Editing a nanobody against an Escherichia EAL domain-containing protein

Target, the EAL domain-containing protein (possibly one domain of it): MEVIYIVEPIISTSTNKLIAVEVLSRFYSNEGAILSTQKVLGIFTSKMKINLLKSQLNTIIKYKYFFECHNILCSINVDYDTCLYIYGNKQIQELLINNKFIAIEISENYPDLSDEDYIISFLLTLTDNVWLDDFGNGNATMVMTPTY

Starting nanobody: QVQLQESGGGLVQAGGSLRLSCAASGSKFRTYTAGWYRQAPGKEREFVAGINSFGETNYADSVKGRFTISRDNAKNTVYLQMNSLKPEDTAVYYCAVTRLILRSGLLRKPERYKYWGQGTQVTVSS

Folding the sequences together gives this model.
């Protein structure tokens, strides 16, 4: 199984400018067939999700100057287990503090999604760019697959 | 630690217009999500409109096409332009914000908004 990262652009409705990208993972079989992202992530252990986070962050950092020069945010999707890992990992915390262009997107199915939540409040000390989406509601977001 | 001050409420005849303003304290307003809610006597508080820092908006079906939410980050202010007002729009209107960037249907969820104003009365006469 092979993973690649794609980005989905987010355009400001007031300026019509690119303001952010959302990083998405695409999983392929050894034969090159695209796999269901939901099914693949559904069988991931906590360790596998953490390794995916680290891989995403290492990839995103290679483009730091692009994001900062153009003032464009780059979001990563995290679940509750990944938030707990960030809470306990100072190296990832320092990376997020030093790279403010990285936004943290949390699914709505995270328990106690508010800015008074203990974990969420901690993430807001690292960055102002903490997003919530109704990811678990089954509504499809139109996915555009830009070429890196 | 965010304080909100609503203004612009009052008495207006049906078919008329009002513009509500909500001034927010705090240097991080640019990243806030803001919403308007209303509560008529004897009814539950209901969602009216929401806007996040990306300019993504969401409206209650009852106000679509008549109300417009907007924001001015330089003035730390969110607005609700209310046109074609009906007696059913009579309520106390509350501004609400959160530091989280709420997307899509989450703009409707009152439990996601941490800071609330005291409200401004809108009365629409028939």
């Amino acid at each position: 199984m092979e993973v690649i990262y794609i980005v989905e652009p987010i355009i400001s409705t007031s300026t019509n400018k690119l303001i952010a990208v959302e990083v998405l993972s695409r999983f392929y079989s050894n034969e090159g067939a695209i796999l269901s992202t939901q099914k693949v992530l559904g069988i991931f252990t906590s360790k596998m999700k953490i390794n995916l986070l680290k891989s995403q962050l290492n990839t995103i950092i290679k483009y730091k100057y692009f994001f900062e020069c153009h003032n464009i945010l780059c979001s990563i999707n995290v679940d509750y287990d990944t938030c707990l890992y960030i809470y306990g990992n100072k190296q990832i915390q320092e990376l997020l503090i030093n790279n403010k262009f990285i936004a943290i997107e949390i699914s709505e199915n995270y328990p106690d999604l508010s800015d008074e939540d203990y974990i969420i409040s901690f993430l807001l000390t690292l960055t102002d760019n903490v997003w919530l989406d109704d990811f678990g509601n089954g509504n499809a977001t139109m996915v555009m697959t830009p070429t890196y | 630690q965010v304080q909100l001050q609503e203004s612009g409420g009052g008495l207006v005849q049906a078919g008329g217009s009002l513009r509500l303003s909500c001034a927010a304290s705090g240097s991080k307003f640019r990243t806030y999500t803001a919403g308007w809610y209303r509560q008529a006597p004897g009814k539950e508080r209901e969602f009216v409109a929401g806007i996040n820092s990306f300019g993504e908006t969401n409206y209650a079906d009852s106000v679509k096409g008549r109300f417009t939410i907007s924001r001015d980050n330089a003035k730390n202010t969110v607005y609700l332009q209310m046109n074609s007002l009906k007696p059913e729009d009579t309520a106390v209107y509350y501004c609400a914000v959160t530091r989280l960037i709420l997307r899509s249907g989450l703009l409707r969820k009152p439990e996601r908004y941490k800071y609330w104003g005291q409200g401004t009365q809108v009365t629409v006469s028939s």

The site centres on a target loop, Asp128 to Asp134, where acidic residues flank hydrophobic Val130, Trp131 and Leu132. Nearby lie the target's Leu113 to Glu116 loop, a helix carrying Leu124, and strand residues Ile10, Ile19 and Leu73. The nanobody's CDR3 loop makes most of the contacts, helped by CDR1 and CDR2.

All structures and binding effects here are computed, not measured. Numbering is sequential along each chain and follows no antibody scheme. Each variant edits the best nanobody so far, called the reference, and is compared with it.

Q: What happens with R103Y and L106E in CDR3?

A: Predicted affinity is lower. Binder Tyr103 still touches target Asp133 but lacks arginine's salt bridge to it and the backbone hydrogen bond with target Leu132. Binder Glu106 brings negative charge close to target Glu108, where leucine had packed. Either edit could be responsible.

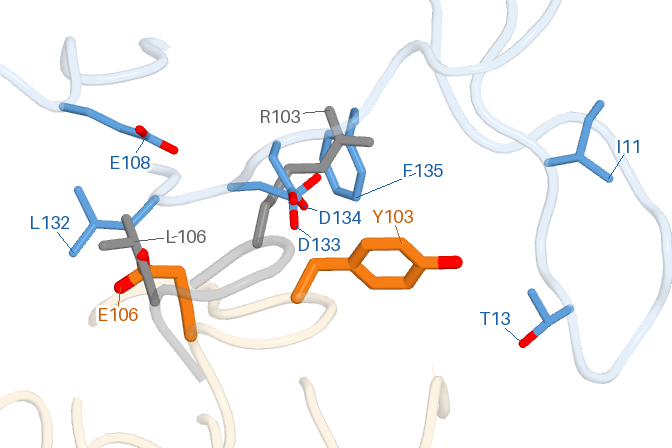
R103Y and L106E near target Glu108, Leu132 and Asp133, with old side chains gray, new ones orange and target residues blue. In every panel, a dashed line is a polar contact in that particular model; only those that persist from model to model count as bonds in the text.

Q: How does K114N in CDR3 fare?

A: Predicted affinity is higher, and this becomes the reference. Lysine's salt bridge with target Glu116 gives way to asparagine's hydrogen bonds with target Ser114 and the Asp115 backbone. Binder Arg99 also gains contacts with target Asp115, including a salt bridge. The shorter, neutral side chain may let both residues fit this loop better.

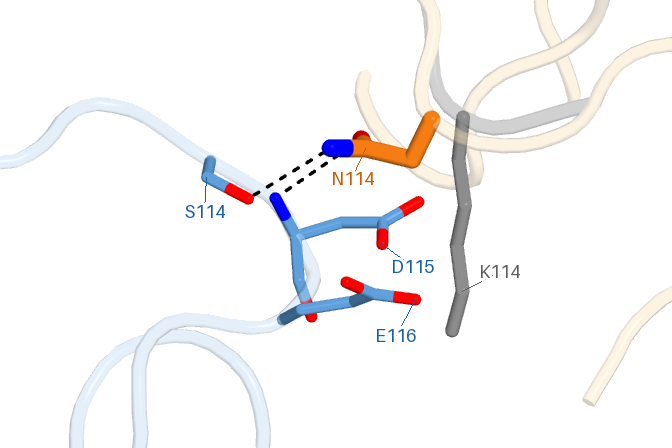
K114N beside target Ser114, Asp115 and Glu116.

Q: What do R99P, R103K and L106I in CDR3 do together?

A: They give much lower predicted affinity, and the nanobody cannot be placed reliably. In the reference, Arg99 and Arg103 pair with target Asp115 and Asp133, while binder Leu106 lies against target Leu132 to Asp134. Proline removes a charge and constrains the backbone, but its share of the effect is unknown.

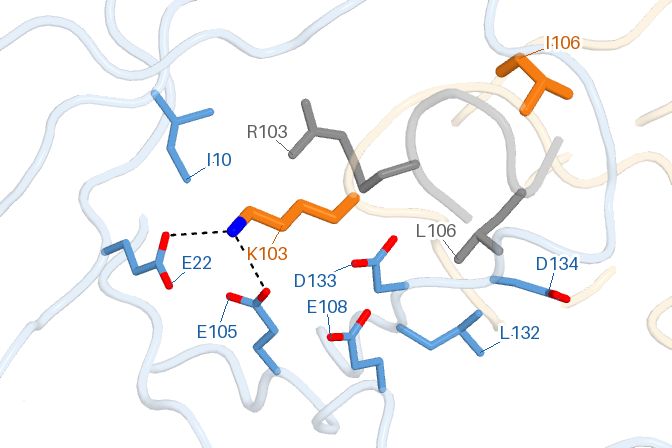
R103K and L106I near target Leu132, Asp133 and Asp134.

Q: What about R103L with R112S, both in CDR3?

A: Predicted affinity is far lower, with no dependable binding arrangement. Leucine cannot form a salt bridge with target Asp133, and serine is probably too short to reach the target Leu113 backbone as arginine does. The two effects cannot be separated.

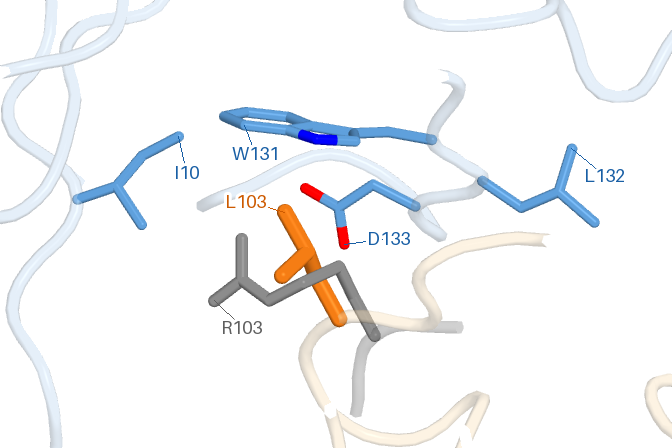
R103L near target Trp131, Leu132 and Asp133.

Q: What follows from T31R in CDR1 and N114K in CDR3?

A: Predicted affinity is much lower. Binder Arg31 keeps threonine's contact with target Asp128 and adds a hydrogen bond to target Asn129. The restored Lys114, however, loses asparagine's hydrogen bonds and finds no lasting partner. Undoing the earlier gain probably contributes, though binder Arg31 may too.

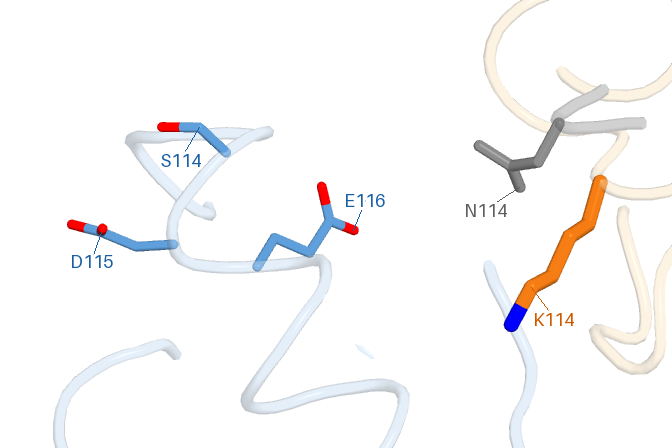
N114K beside target Ser114, Asp115 and Glu116.

Q: How does R112M in CDR3 compare?

A: Its predicted affinity is far lower. Methionine still rests against target Leu113, but its side chain cannot donate arginine's hydrogen bond to that residue's backbone. Packing between binder Arg103 and target Leu132 also disappears, so the missing bond may help position CDR3.

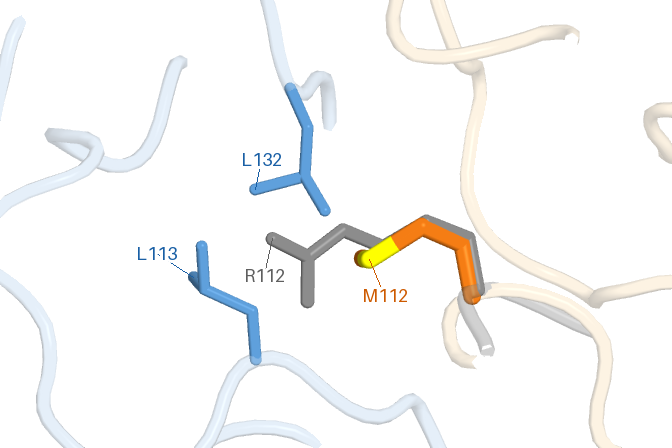
R112M near target Leu113 and Leu132.

Q: What is the effect of F54S in CDR2?

A: Predicted affinity is much lower. Phenylalanine covers target Ile19, Leu73 and Trp131, whereas serine only grazes Ile19. A small polar side chain probably leaves this hydrophobic patch exposed.

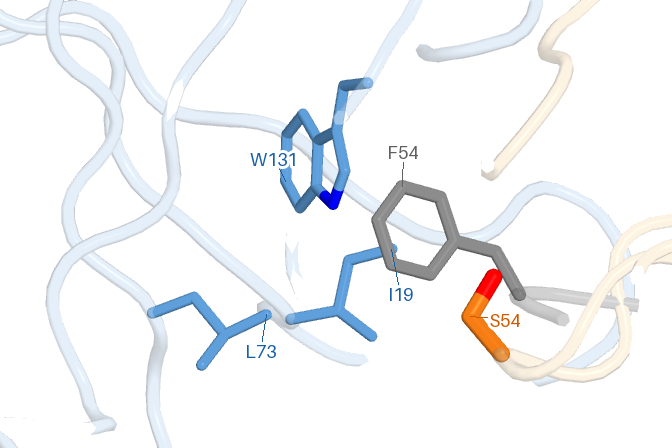
F54S facing target Ile19, Leu73 and Trp131.

Q: What does R112F do in CDR3?

A: It lowers predicted affinity. The ring contacts target Leu113 and Leu132 but, like methionine, loses arginine's hydrogen bond. Binder Asn114 also loses its bond to the target Asp115 backbone. The extra packing may explain the smaller penalty than with methionine.

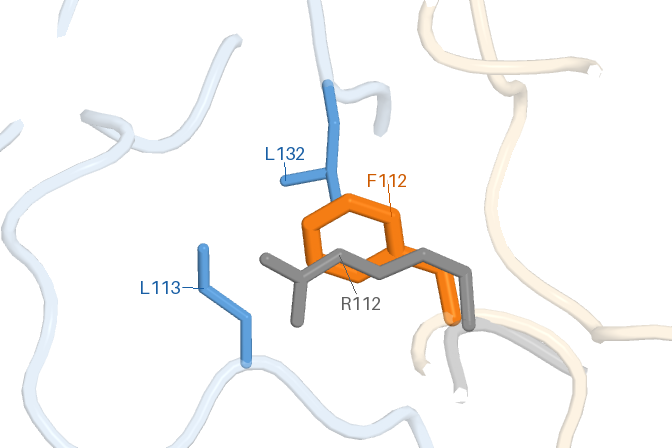
R112F near target Leu113 and Leu132.

Q: How does L100N in CDR3 fare?

A: Predicted affinity is far lower, and the nanobody's position becomes uncertain. Binder Leu100 nestles among target Leu124, Val130 and Leu132. Asparagine is similar in size, so the likely cost is placing a polar amide among hydrophobic neighbours.

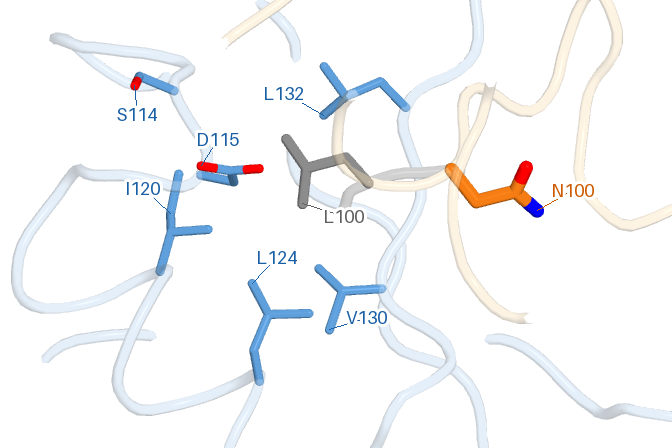
L100N, overlaid on the reference pose, near target Leu124, Val130 and Leu132.

Q: And R99S, L100N and I101L together in CDR3?

A: Predicted affinity is again far lower, with no reliable placement. Serine cannot keep arginine's salt bridge with target Asp115, and I101L reshapes the side chain that meets target Trp131. Since L100N alone does comparable damage, little can be concluded about the other two edits.

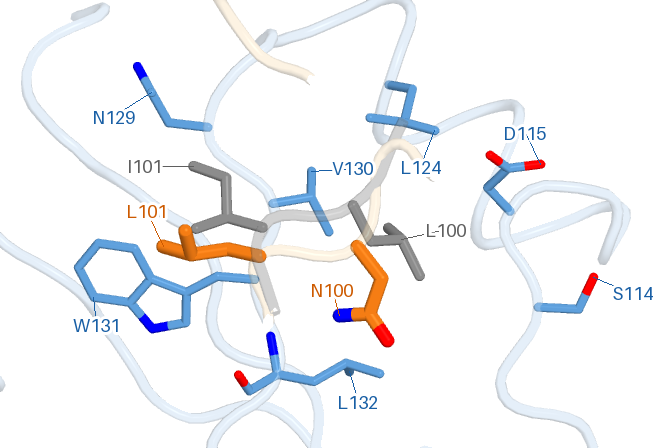
L100N and I101L, overlaid on the reference pose, near target Val130, Trp131 and Leu132.

Q: What happens with T31S in CDR1 and I101V in CDR3?

A: Predicted affinity is higher, and both edits join the reference. Each trims one carbon. Binder Ser31 still touches target Asp128, while binder Val101 keeps the backbone hydrogen bonds with target Val130 and Leu132 and the packing against Trp131. These unchanged contacts do not explain the gain.

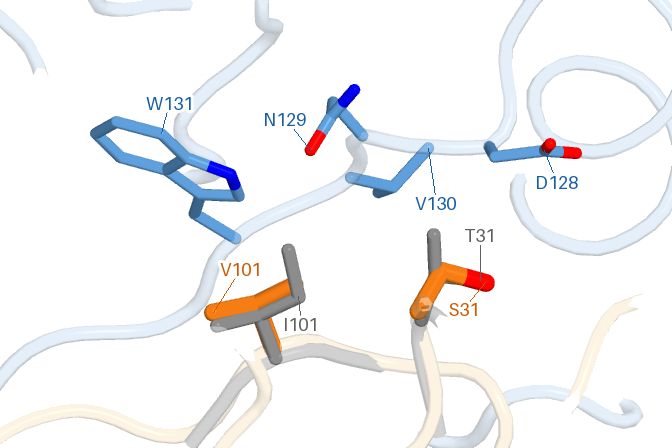
I101V and T31S near target Asp128, Val130 and Trp131.

Q: What does L106I in CDR3 do alone?

A: It gives much lower predicted affinity and no trustworthy pose. Leucine lies along target Leu132, Asp133 and Asp134. Isoleucine branches closer to the backbone, which may disturb the loop's shape. This edit could by itself account for the earlier result with R99P and R103K.

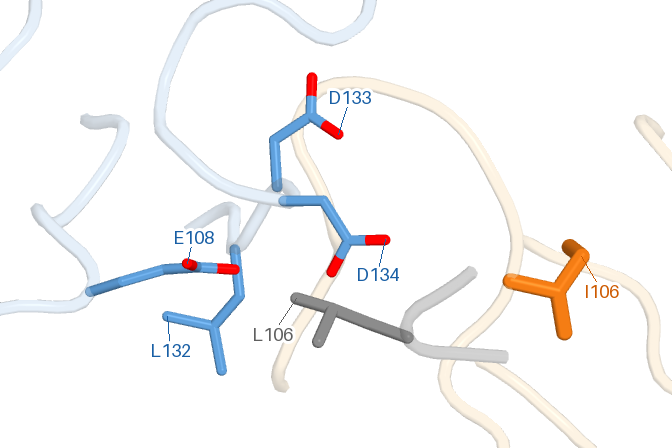
L106I, overlaid on the reference pose, near target Leu132, Asp133 and Asp134.

Q: How does E111S in CDR3 compare?

A: Predicted affinity is essentially unchanged, and the reference stays. Neither glutamate nor serine makes a persistent target contact here, which fits the result.

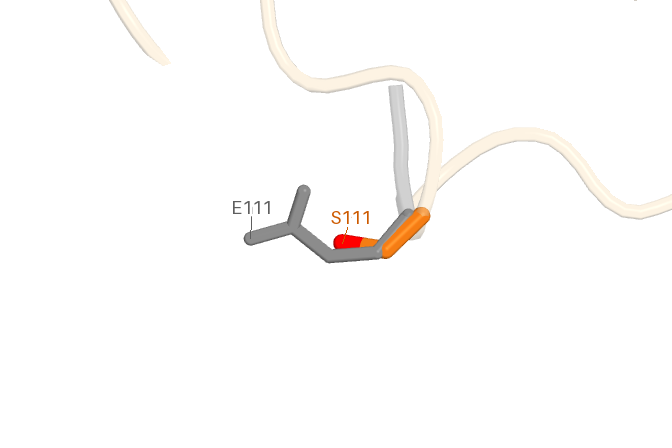
E111S, with no target residue close enough to draw.

Q: What about S31R in CDR1 with R99Y and S104Y in CDR3?

A: Predicted affinity is far lower, and the complex cannot be modelled with confidence. Tyrosine cannot replace the salt bridge from binder Arg99 to target Asp115. Bulky residues also replace serines beside target Asp128 and near Asp133 and Asp134, so crowding may contribute.

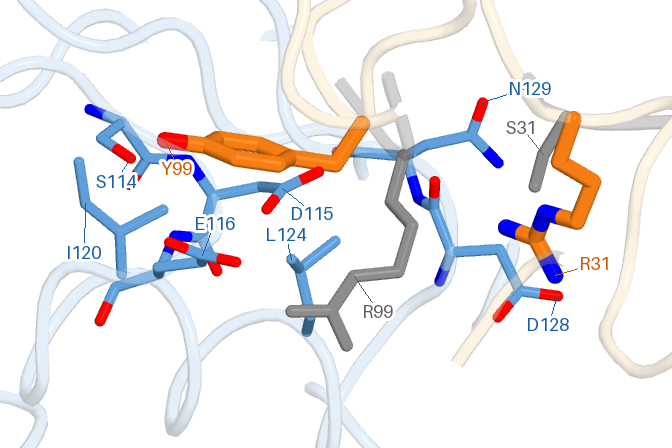
R99Y and S31R, overlaid on the reference pose, near target Asp115, Leu124 and Asp128.

Q: What is the effect of R103V in CDR3?

A: Much lower predicted affinity results. Valine keeps the backbone hydrogen bond with target Leu132 and touches target Asp133 and Phe135, but loses the Asp133 salt bridge and the packing against Leu132. Arginine's charge and reach therefore seem important.

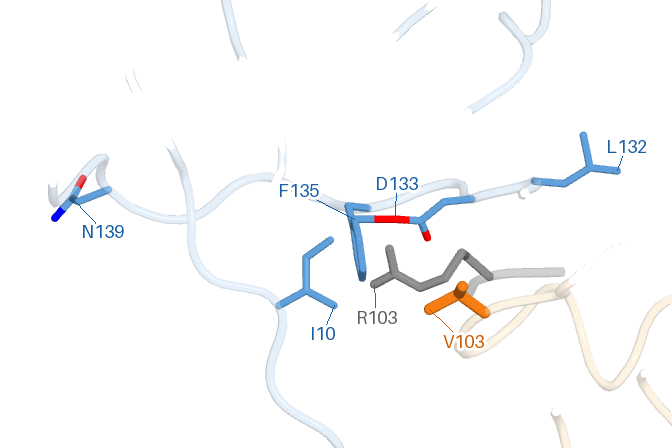
R103V near target Leu132, Asp133 and Phe135.

Q: How do T98V and L106G in CDR3 fare?

A: Predicted affinity is lower. Valine lacks the hydroxyl that bonded to target Asp115, and glycine trades leucine's packing for a backbone hydrogen bond to target Asp134. The nanobody shifts, and its Arg112 loses the bond to target Leu113. New salt bridges elsewhere apparently do not compensate.

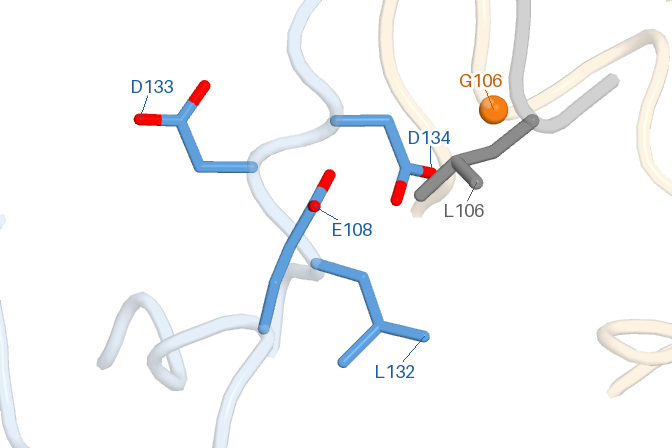
L106G near target Leu132, Asp133 and Asp134.

Q: What follows from K28N in CDR1 and V101I in CDR3?

A: The pair lowers predicted affinity. Binder Asn28 offers target Asp128 a hydrogen bond in place of lysine's salt bridge, while binder Ile101 makes the same contacts as valine. The lost charge is a plausible cause, but V101I also reverses half of a favorable pair.

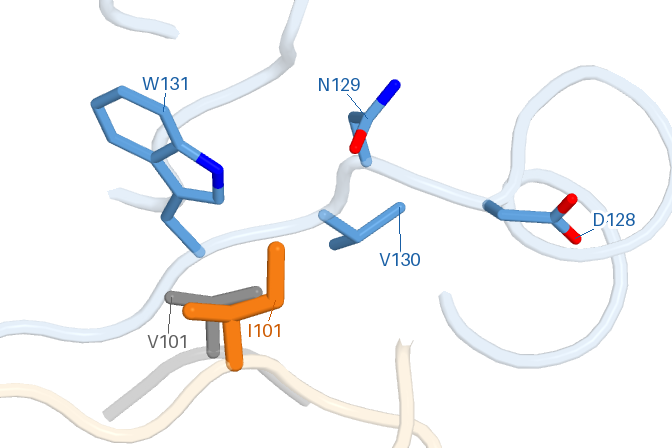
V101I near target Val130 and Trp131.

Q: What do A34V in CDR1, F54L in CDR2 and K109S in CDR3 do?

A: Predicted affinity is higher, and all three are kept. Binder Leu54 retains phenylalanine's contact with target Trp131, which serine had lost, though not those with Ile19 and Leu73. Binder positions 34 and 109 have no lasting target contact before or after, and binder Leu100 newly touches target Ser114. The contacts do not clearly explain the gain, and no single edit can be credited.

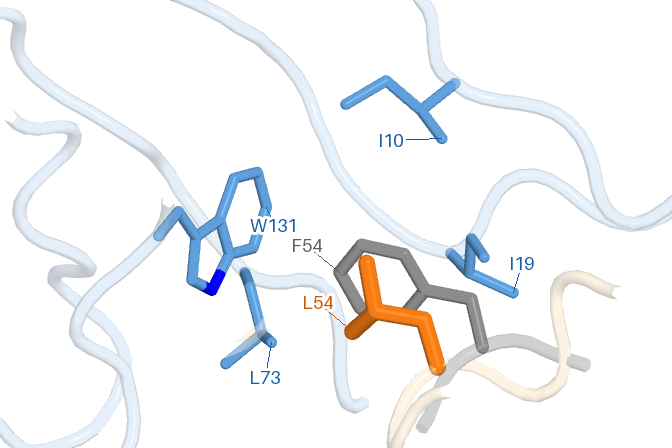
F54L near target Ile19, Leu73 and Trp131.

The best design overall carries T31S, A34V, F54L, I101V, K109S and K114N. Its predicted affinity is far higher than the starting nanobody's, and its interface is modelled with confidence.

Final nanobody: QVQLQESGGGLVQAGGSLRLSCAASGSKFRSYTVGWYRQAPGKEREFVAGINSLGETNYADSVKGRFTISRDNAKNTVYLQMNSLKPEDTAVYYCAVTRLVLRSGLLRSPERYNYWGQGTQVTVSS

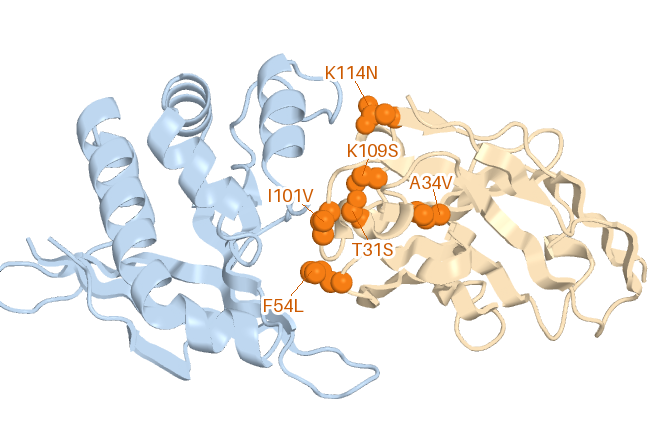
The final complex, with the target pale blue, the binder pale orange and side chains that differ from the start as orange spheres.

The predictions favor a binder whose CDR3 backbone, at positions 101 and 103, pairs with target Val130 and Leu132. Around that pairing they favor hydrophobic binder side chains: leucine at 100 and 106, valine at 101, and leucine or phenylalanine at 54 against target Trp131.

The target's acidic residues are best met with positive charge, with binder Lys28, Arg99 and Arg103 facing target Asp128, Asp115 and Asp133 respectively, although only Arg103 is tested alone. Binder Arg112 and Asn114 supply favored hydrogen bonds to target Leu113 and Ser114.

In the binder, the predictions argue against small polar residues at 54 or 100, hydrophobic replacements for Arg103 or Arg112, lysine at 114, and even the seemingly mild change to isoleucine at 106.